Editing a nanobody against a Vibrio cyclic di-GMP-binding protein

A glutamate on a beta strand, with a lysine on one neighbouring strand and an isoleucine on another, gave this site its mixed charged and nonpolar character. The target was a cyclic diguanosine monophosphate-binding protein from Vibrio, possibly a single domain of it, and the binder was a nanobody. All structures and binding effects described here were predicted by computer, and none was measured at the bench.

Target sequence: MMERRRFLRVIYQAPVTLKQGDLTFPAMVRDISLHGMLVHCEAPQSLSTDTVIEVSLQLPDSDVEINLIANIVDLKANILRLKVDHIDLESLAHLKRLVELNMGNDDMLHRDLDHLMDQDS

Starting nanobody: QVQLQESGGGLVQAGGSLRLSCAASGSISRIYAMGWYRQAPGKEREFVAGIRLAGTTDYADSVKGRFTISRDNDTVYLQMNSLKPEDTAVYYCAASLIFNLKRPEKVAYWGQGTQVTVSS

Residues are numbered sequentially along each chain, not by an antibody scheme. A script chose the edits, all in the nanobody, and each step was built on and compared with the current lead, initially the starting sequence.

The first step, T56I in CDR2, decreased predicted affinity. The edit kept a beta-branched side chain but gave up its hydroxyl. Neither this variant nor the starting nanobody could be placed reliably on the target, so there were no contacts to explain the loss.

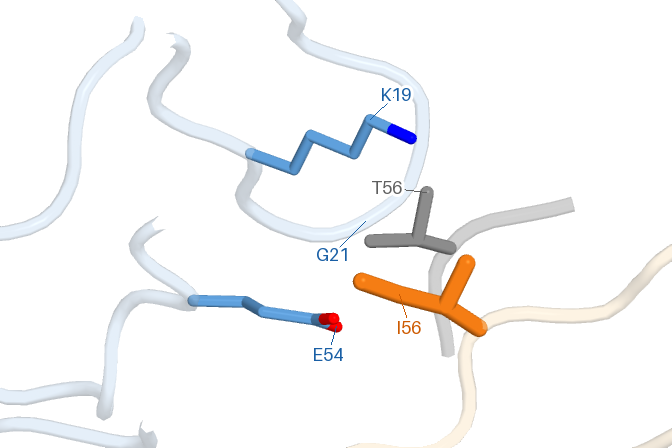
The T56I edit, with the old side chain in gray, the new one in orange, and target residues K19, G21 and E54 in blue. Each close-up shows one of several predicted models, with close polar atoms joined by dashes; some don't hold up in repeat predictions, and the text doesn't count them.

With R52P, also in CDR2, computed binding went down. Proline removed a positive charge and restricted the backbone, and either could have mattered, but the binding mode remained uncertain.

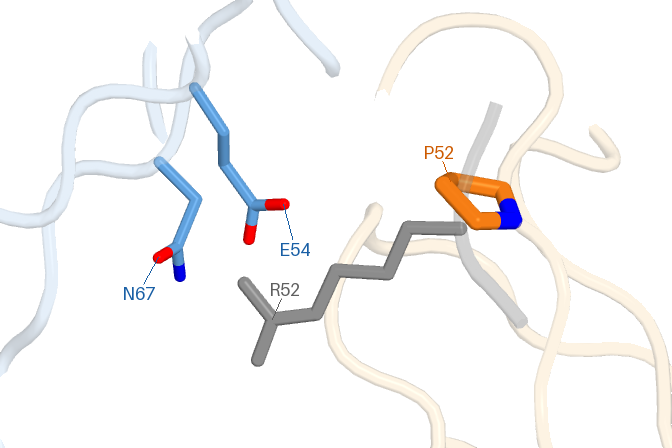
The R52P edit, shown with target residues E54 and N67.

Step three, T56N, was expected to reduce affinity. Both a polar and a nonpolar replacement had now fared worse than threonine, suggesting that polarity alone was not the issue, although there was again no trustworthy structure to consult.

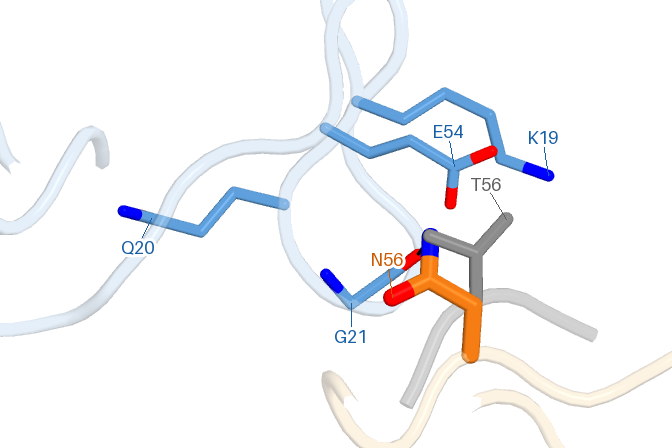
The T56N edit, with target residues K19, Q20, G21 and E54.

Step four combined R52K and A54L in CDR2 with I98V and F99M in CDR3, and predicted affinity decreased. Each edit preserved charge or nonpolar character while altering size and shape. With no settled complex and all four made together, none could be singled out.

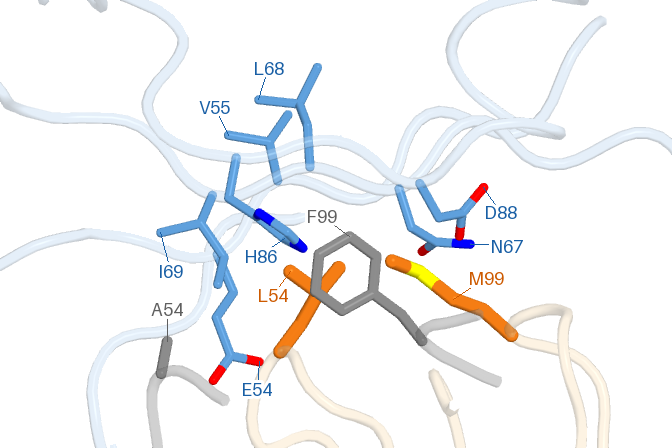
The F99M and A54L edits, with target residues including E54, N67, I69 and D88.

Next came K106Y in CDR3, and computed binding went down. An aromatic ring had replaced a flexible, positively charged side chain, but the docking was too uncertain to show why that hurt. The starting sequence remained the current lead.

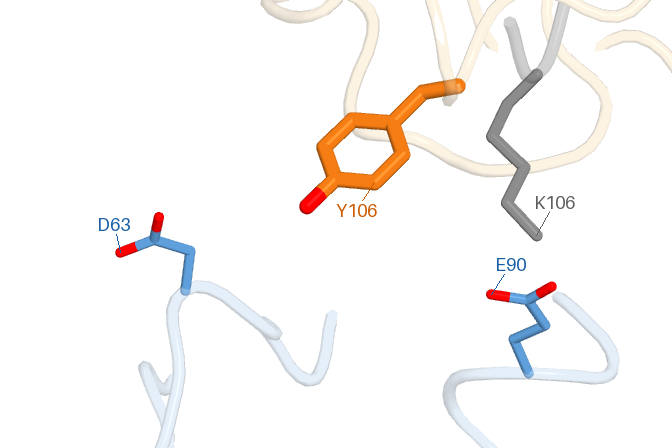
The K106Y edit, with target residues D63 and E90.

Step six made Y32I in CDR1, and predicted affinity increased greatly. The nanobody now adopted a well-defined position, with its I32 resting against target I69, H86 and I87. A compact, branched hydrocarbon probably suited this patch better than the longer tyrosine, with its flat ring and polar tip. This variant became the current lead.

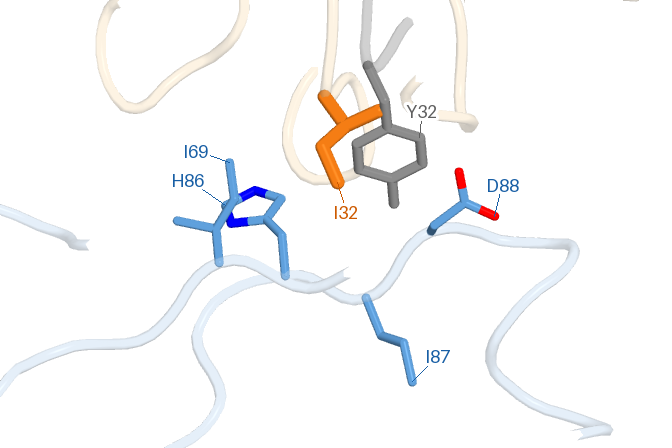
The Y32I edit, with target residues I69, H86, I87 and D88.

In step seven, I32Y, A54G, T56F and I98L together sent computed binding sharply down. In the current lead, A54 lay against target E54 and made a backbone hydrogen bond with target G21, T56 hydrogen-bonded to target E54, and I98 lay along target D88, L89 and E90. The variant had no reliable placement. The returning tyrosine was the natural suspect after step six, though losing the threonine hydroxyl could also have contributed.

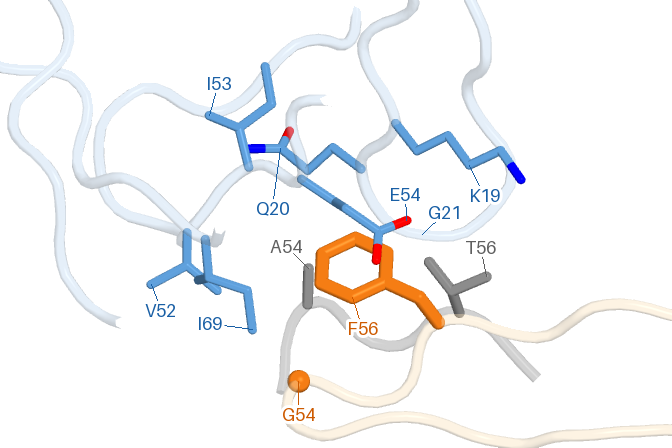
The T56F and A54G edits, with target residues including K19, G21, I53 and E54.

Step eight was the single edit F99Y, which was expected to reduce affinity substantially. The nanobody's F99 had fitted against target E54, N67, L68, I69 and D88. Tyrosine stayed against E54 and N67, kept the backbone hydrogen bond to D88 and added a hydrogen bond to E54, but it lost the packing against L68, I69 and D88. Among other shifts, nanobody I32 left target I69, and nanobody L97 lost its backbone hydrogen bond with target L89. Accommodating the hydroxyl seemed to have displaced the ring, at a cost the new bond could not repay.

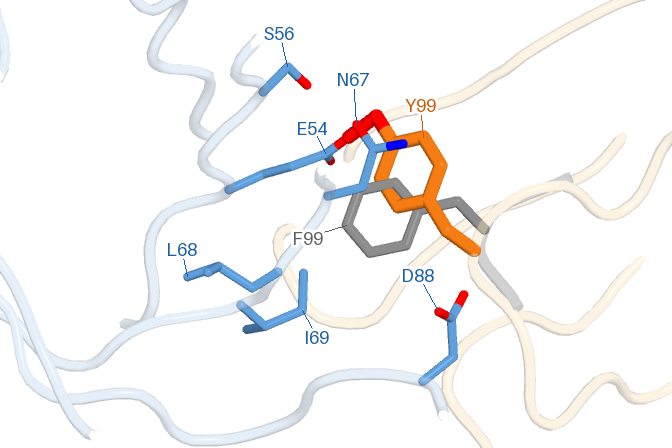
The F99Y edit, with target residues including E54, N67, L68, I69 and D88.

With L97R in CDR3, predicted affinity increased. Arginine did what leucine had done, leaning on target L89 and pairing with it backbone to backbone, so the local contacts did not explain the gain. Over in CDR2, A54 picked up target I53, and T56 settled against target K19 and E54, which may have reflected a closer overall fit. L97R joined Y32I in the current lead.

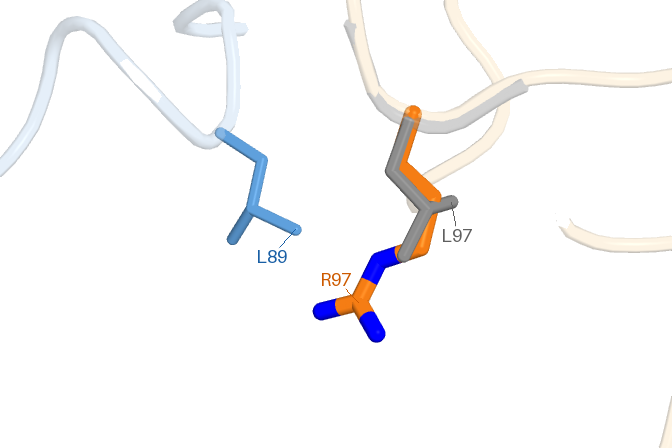
The L97R edit, shown with target residue L89.

Step ten brought I32P, T56E, I98M and F99L, and computed binding went down steeply. No dependable complex remained. The edits had reshaped the nonpolar side chains that met target I69, H86 and the stretch from D88 to E90, and had put a carboxylate where threonine bonded to target E54. Charge repulsion and poorer packing were both plausible causes, but could not be separated.

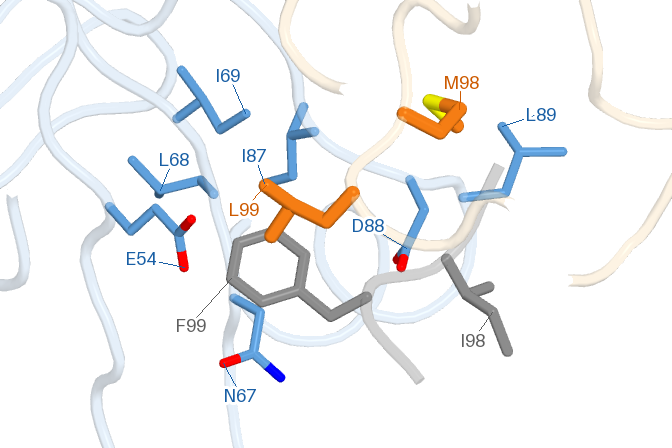
The F99L and I98M edits, with target residues including N67, L68, I69, D88 and L89.

The next combination, I32P, A54Q, G55Y and I98F, was expected to reduce affinity greatly. Nanobody A54 had sat close against target V52, I53 and E54, while G55 only grazed target G21, and the variant lost any clear binding mode. Larger side chains might have crowded this approach, but the proline at 32 or the ring at 98 could equally have been responsible.

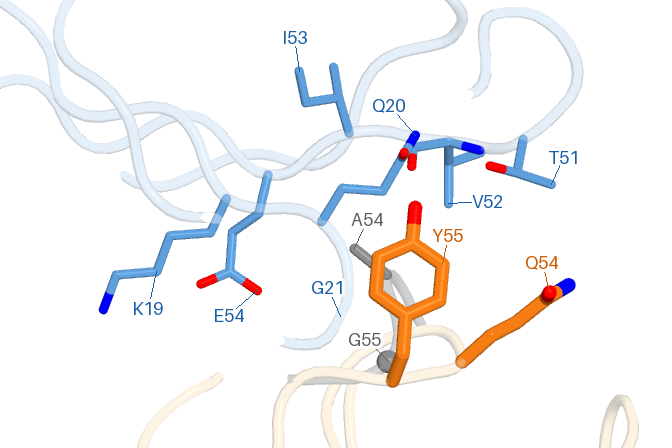
The A54Q and G55Y edits, overlaid on the earlier design's pose, with target residues including G21, V52, I53 and E54.

Step twelve, R97S, left predicted affinity essentially unchanged. Serine merely brushed target D88, giving up both the packing and the backbone bond with target L89. Nanobody I98 also lost target L89 and E90, and I32 traded target I69 for D88. That so much could shift without penalty suggested that the contacts with L89 were dispensable. The current lead kept its arginine.

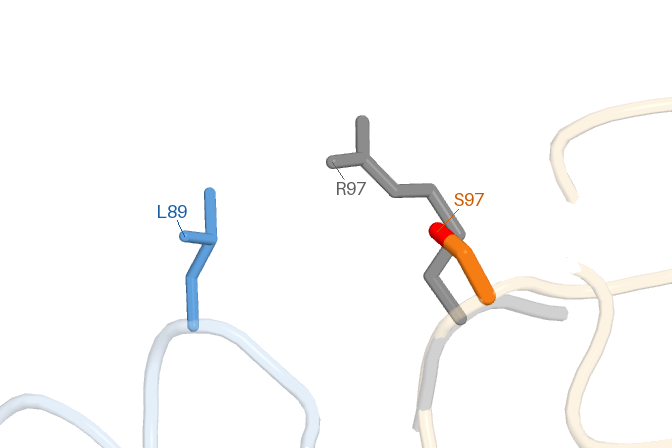
The R97S edit, shown with target residue L89.

R52K, L53R, G55F and R97T came together in step thirteen, and predicted affinity decreased markedly. Lysine preserved the salt bridge from nanobody position 52 to target E54. L53, however, had covered target I69 and H86, and arginine exchanged that packing for a salt bridge with target D85. F55 reached target T51, T97 lost hold of target L89, and the losses elsewhere included the backbone hydrogen bond from nanobody S29 to target H86. An exposed salt bridge is often a poor substitute for nonpolar packing, which made L53R a reasonable suspect, though it was never tested alone.

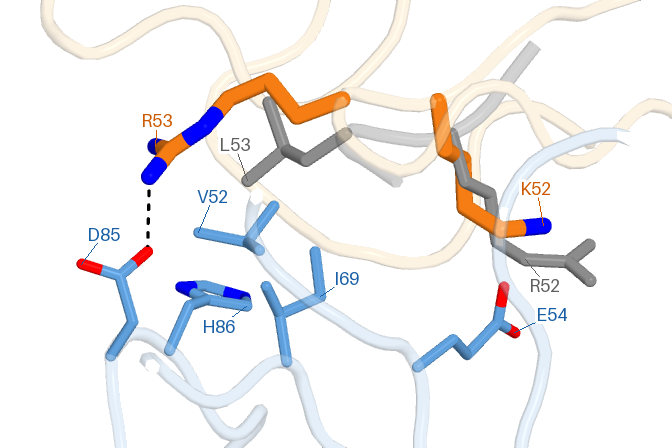
The L53R and R52K edits, with target residues V52, E54, I69, D85 and H86.

After I98L, computed binding stayed about level. Leucine kept target D88 but let go of L89 and E90, nanobody R97 also came away from target L89, and I32 again moved from target I69 to D88. As in step twelve, the grip on L89 appeared to count for little. The edit was not carried forward.

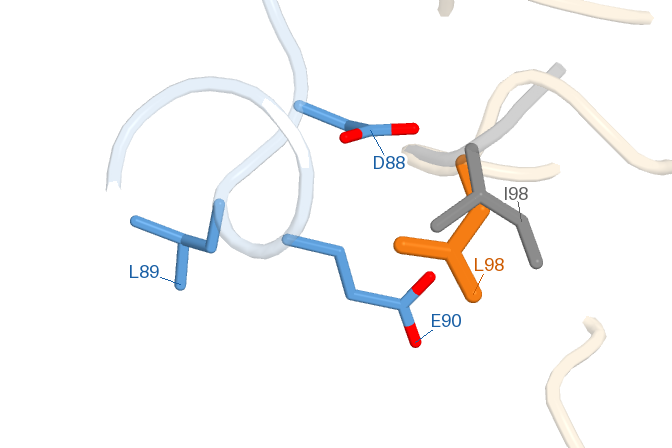
The I98L edit, with target residues D88, L89 and E90.

Step fifteen introduced I31S, I32Q, R97K and F99H, and computed binding went far down. Nanobody I31 had only skimmed target H86, whereas I32 and F99 had both pressed against target I69 and its surroundings. The variant could not be docked with confidence. Making those two side chains polar was a likely cause, although their effects were mixed with those of the other edits.

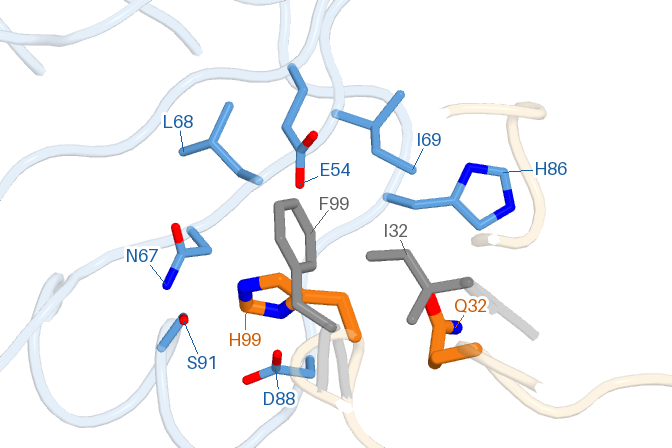
The F99H and I32Q edits, with target residues including E54, L68, I69, H86 and D88.

Step sixteen combined G55R, I98Y, P104L and A108T, a set expected to enhance affinity. R55 made only glancing contact with target G21, as glycine had. Y98 lay against target D88 and E90 but no longer L89, and positions 104 and 108 had no persistent contact before or after. Nanobody I32 shifted from target I69 onto I87 and D88, R97 lost its backbone bond with target L89, and R52 was no longer close to the like charge of target K19. Relief of that repulsion may have helped, but it had also occurred with F99Y, and no single edit could take the credit. All four entered the current lead.

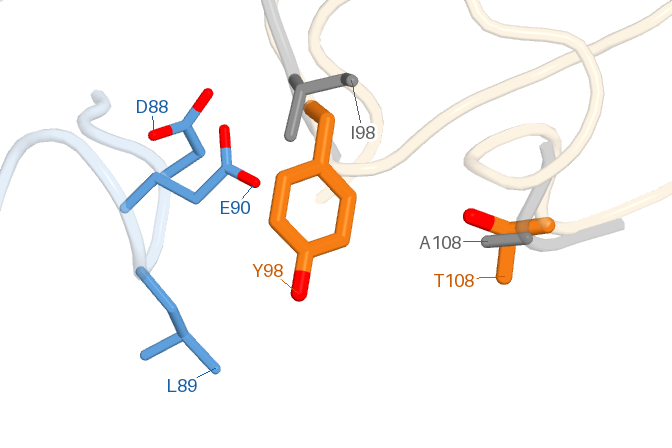
The I98Y and A108T edits, with target residues D88, L89 and E90.

With I32N, predicted affinity decreased drastically. Isoleucine had nestled against target H86, I87 and D88, and with asparagine the nanobody no longer had a defined position. Because the two side chains are similar in size, the result suggested that being smaller than tyrosine was not enough, and that nonpolar character or beta branching mattered too.

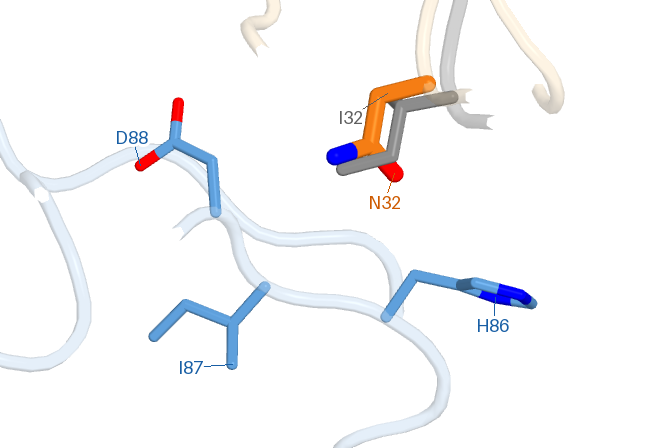
The I32N edit, with target residues H86, I87 and D88.

The best design overall was therefore the one from step sixteen, carrying Y32I, G55R, L97R, I98Y, P104L and A108T. Its predicted affinity was far above that of the starting nanobody, and its interface was modelled with confidence.

Final nanobody: QVQLQESGGGLVQAGGSLRLSCAASGSISRIIAMGWYRQAPGKEREFVAGIRLARTTDYADSVKGRFTISRDNDTVYLQMNSLKPEDTAVYYCAASRYFNLKRLEKVTYWGQGTQVTVSS

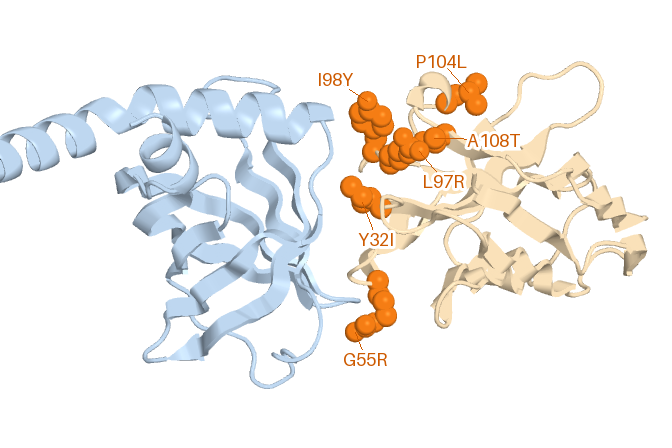
The whole final complex, with the target in pale blue, the nanobody in pale orange and the side chains that differ from the start as orange spheres.

Above all, the predictions favored well-fitted nonpolar side chains over the target surface running from L68 and I69 to H86, I87 and D88. The clearest cases in the nanobody were isoleucine at 32, where tyrosine and asparagine were much worse, and phenylalanine at 99, where even an added hydroxyl was costly. Nanobody L53 covered target I69 and H86, although the evidence for keeping it came only from a combined step.

Around this patch, the models favored polar partners for the target's glutamates. Nanobody R52 formed a salt bridge and T56 a hydrogen bond with target E54, while nanobody K106 formed a salt bridge with target E90. Single edits at each of these positions had lowered predicted affinity in the starting sequence. The small nanobody A54 lay close enough to pair its backbone with target G21, and the backbone of nanobody S29 bonded to target H86.

Nanobody positions 97 and 98 were more forgiving: serine did about as well as arginine at 97, leucine matched isoleucine at 98, and the best design carried tyrosine there. The predictions thus favored allowing variation at those positions, keeping the partners of target E54 and E90, and avoiding polar replacements at 32 and 99, even one that offered a new hydrogen bond.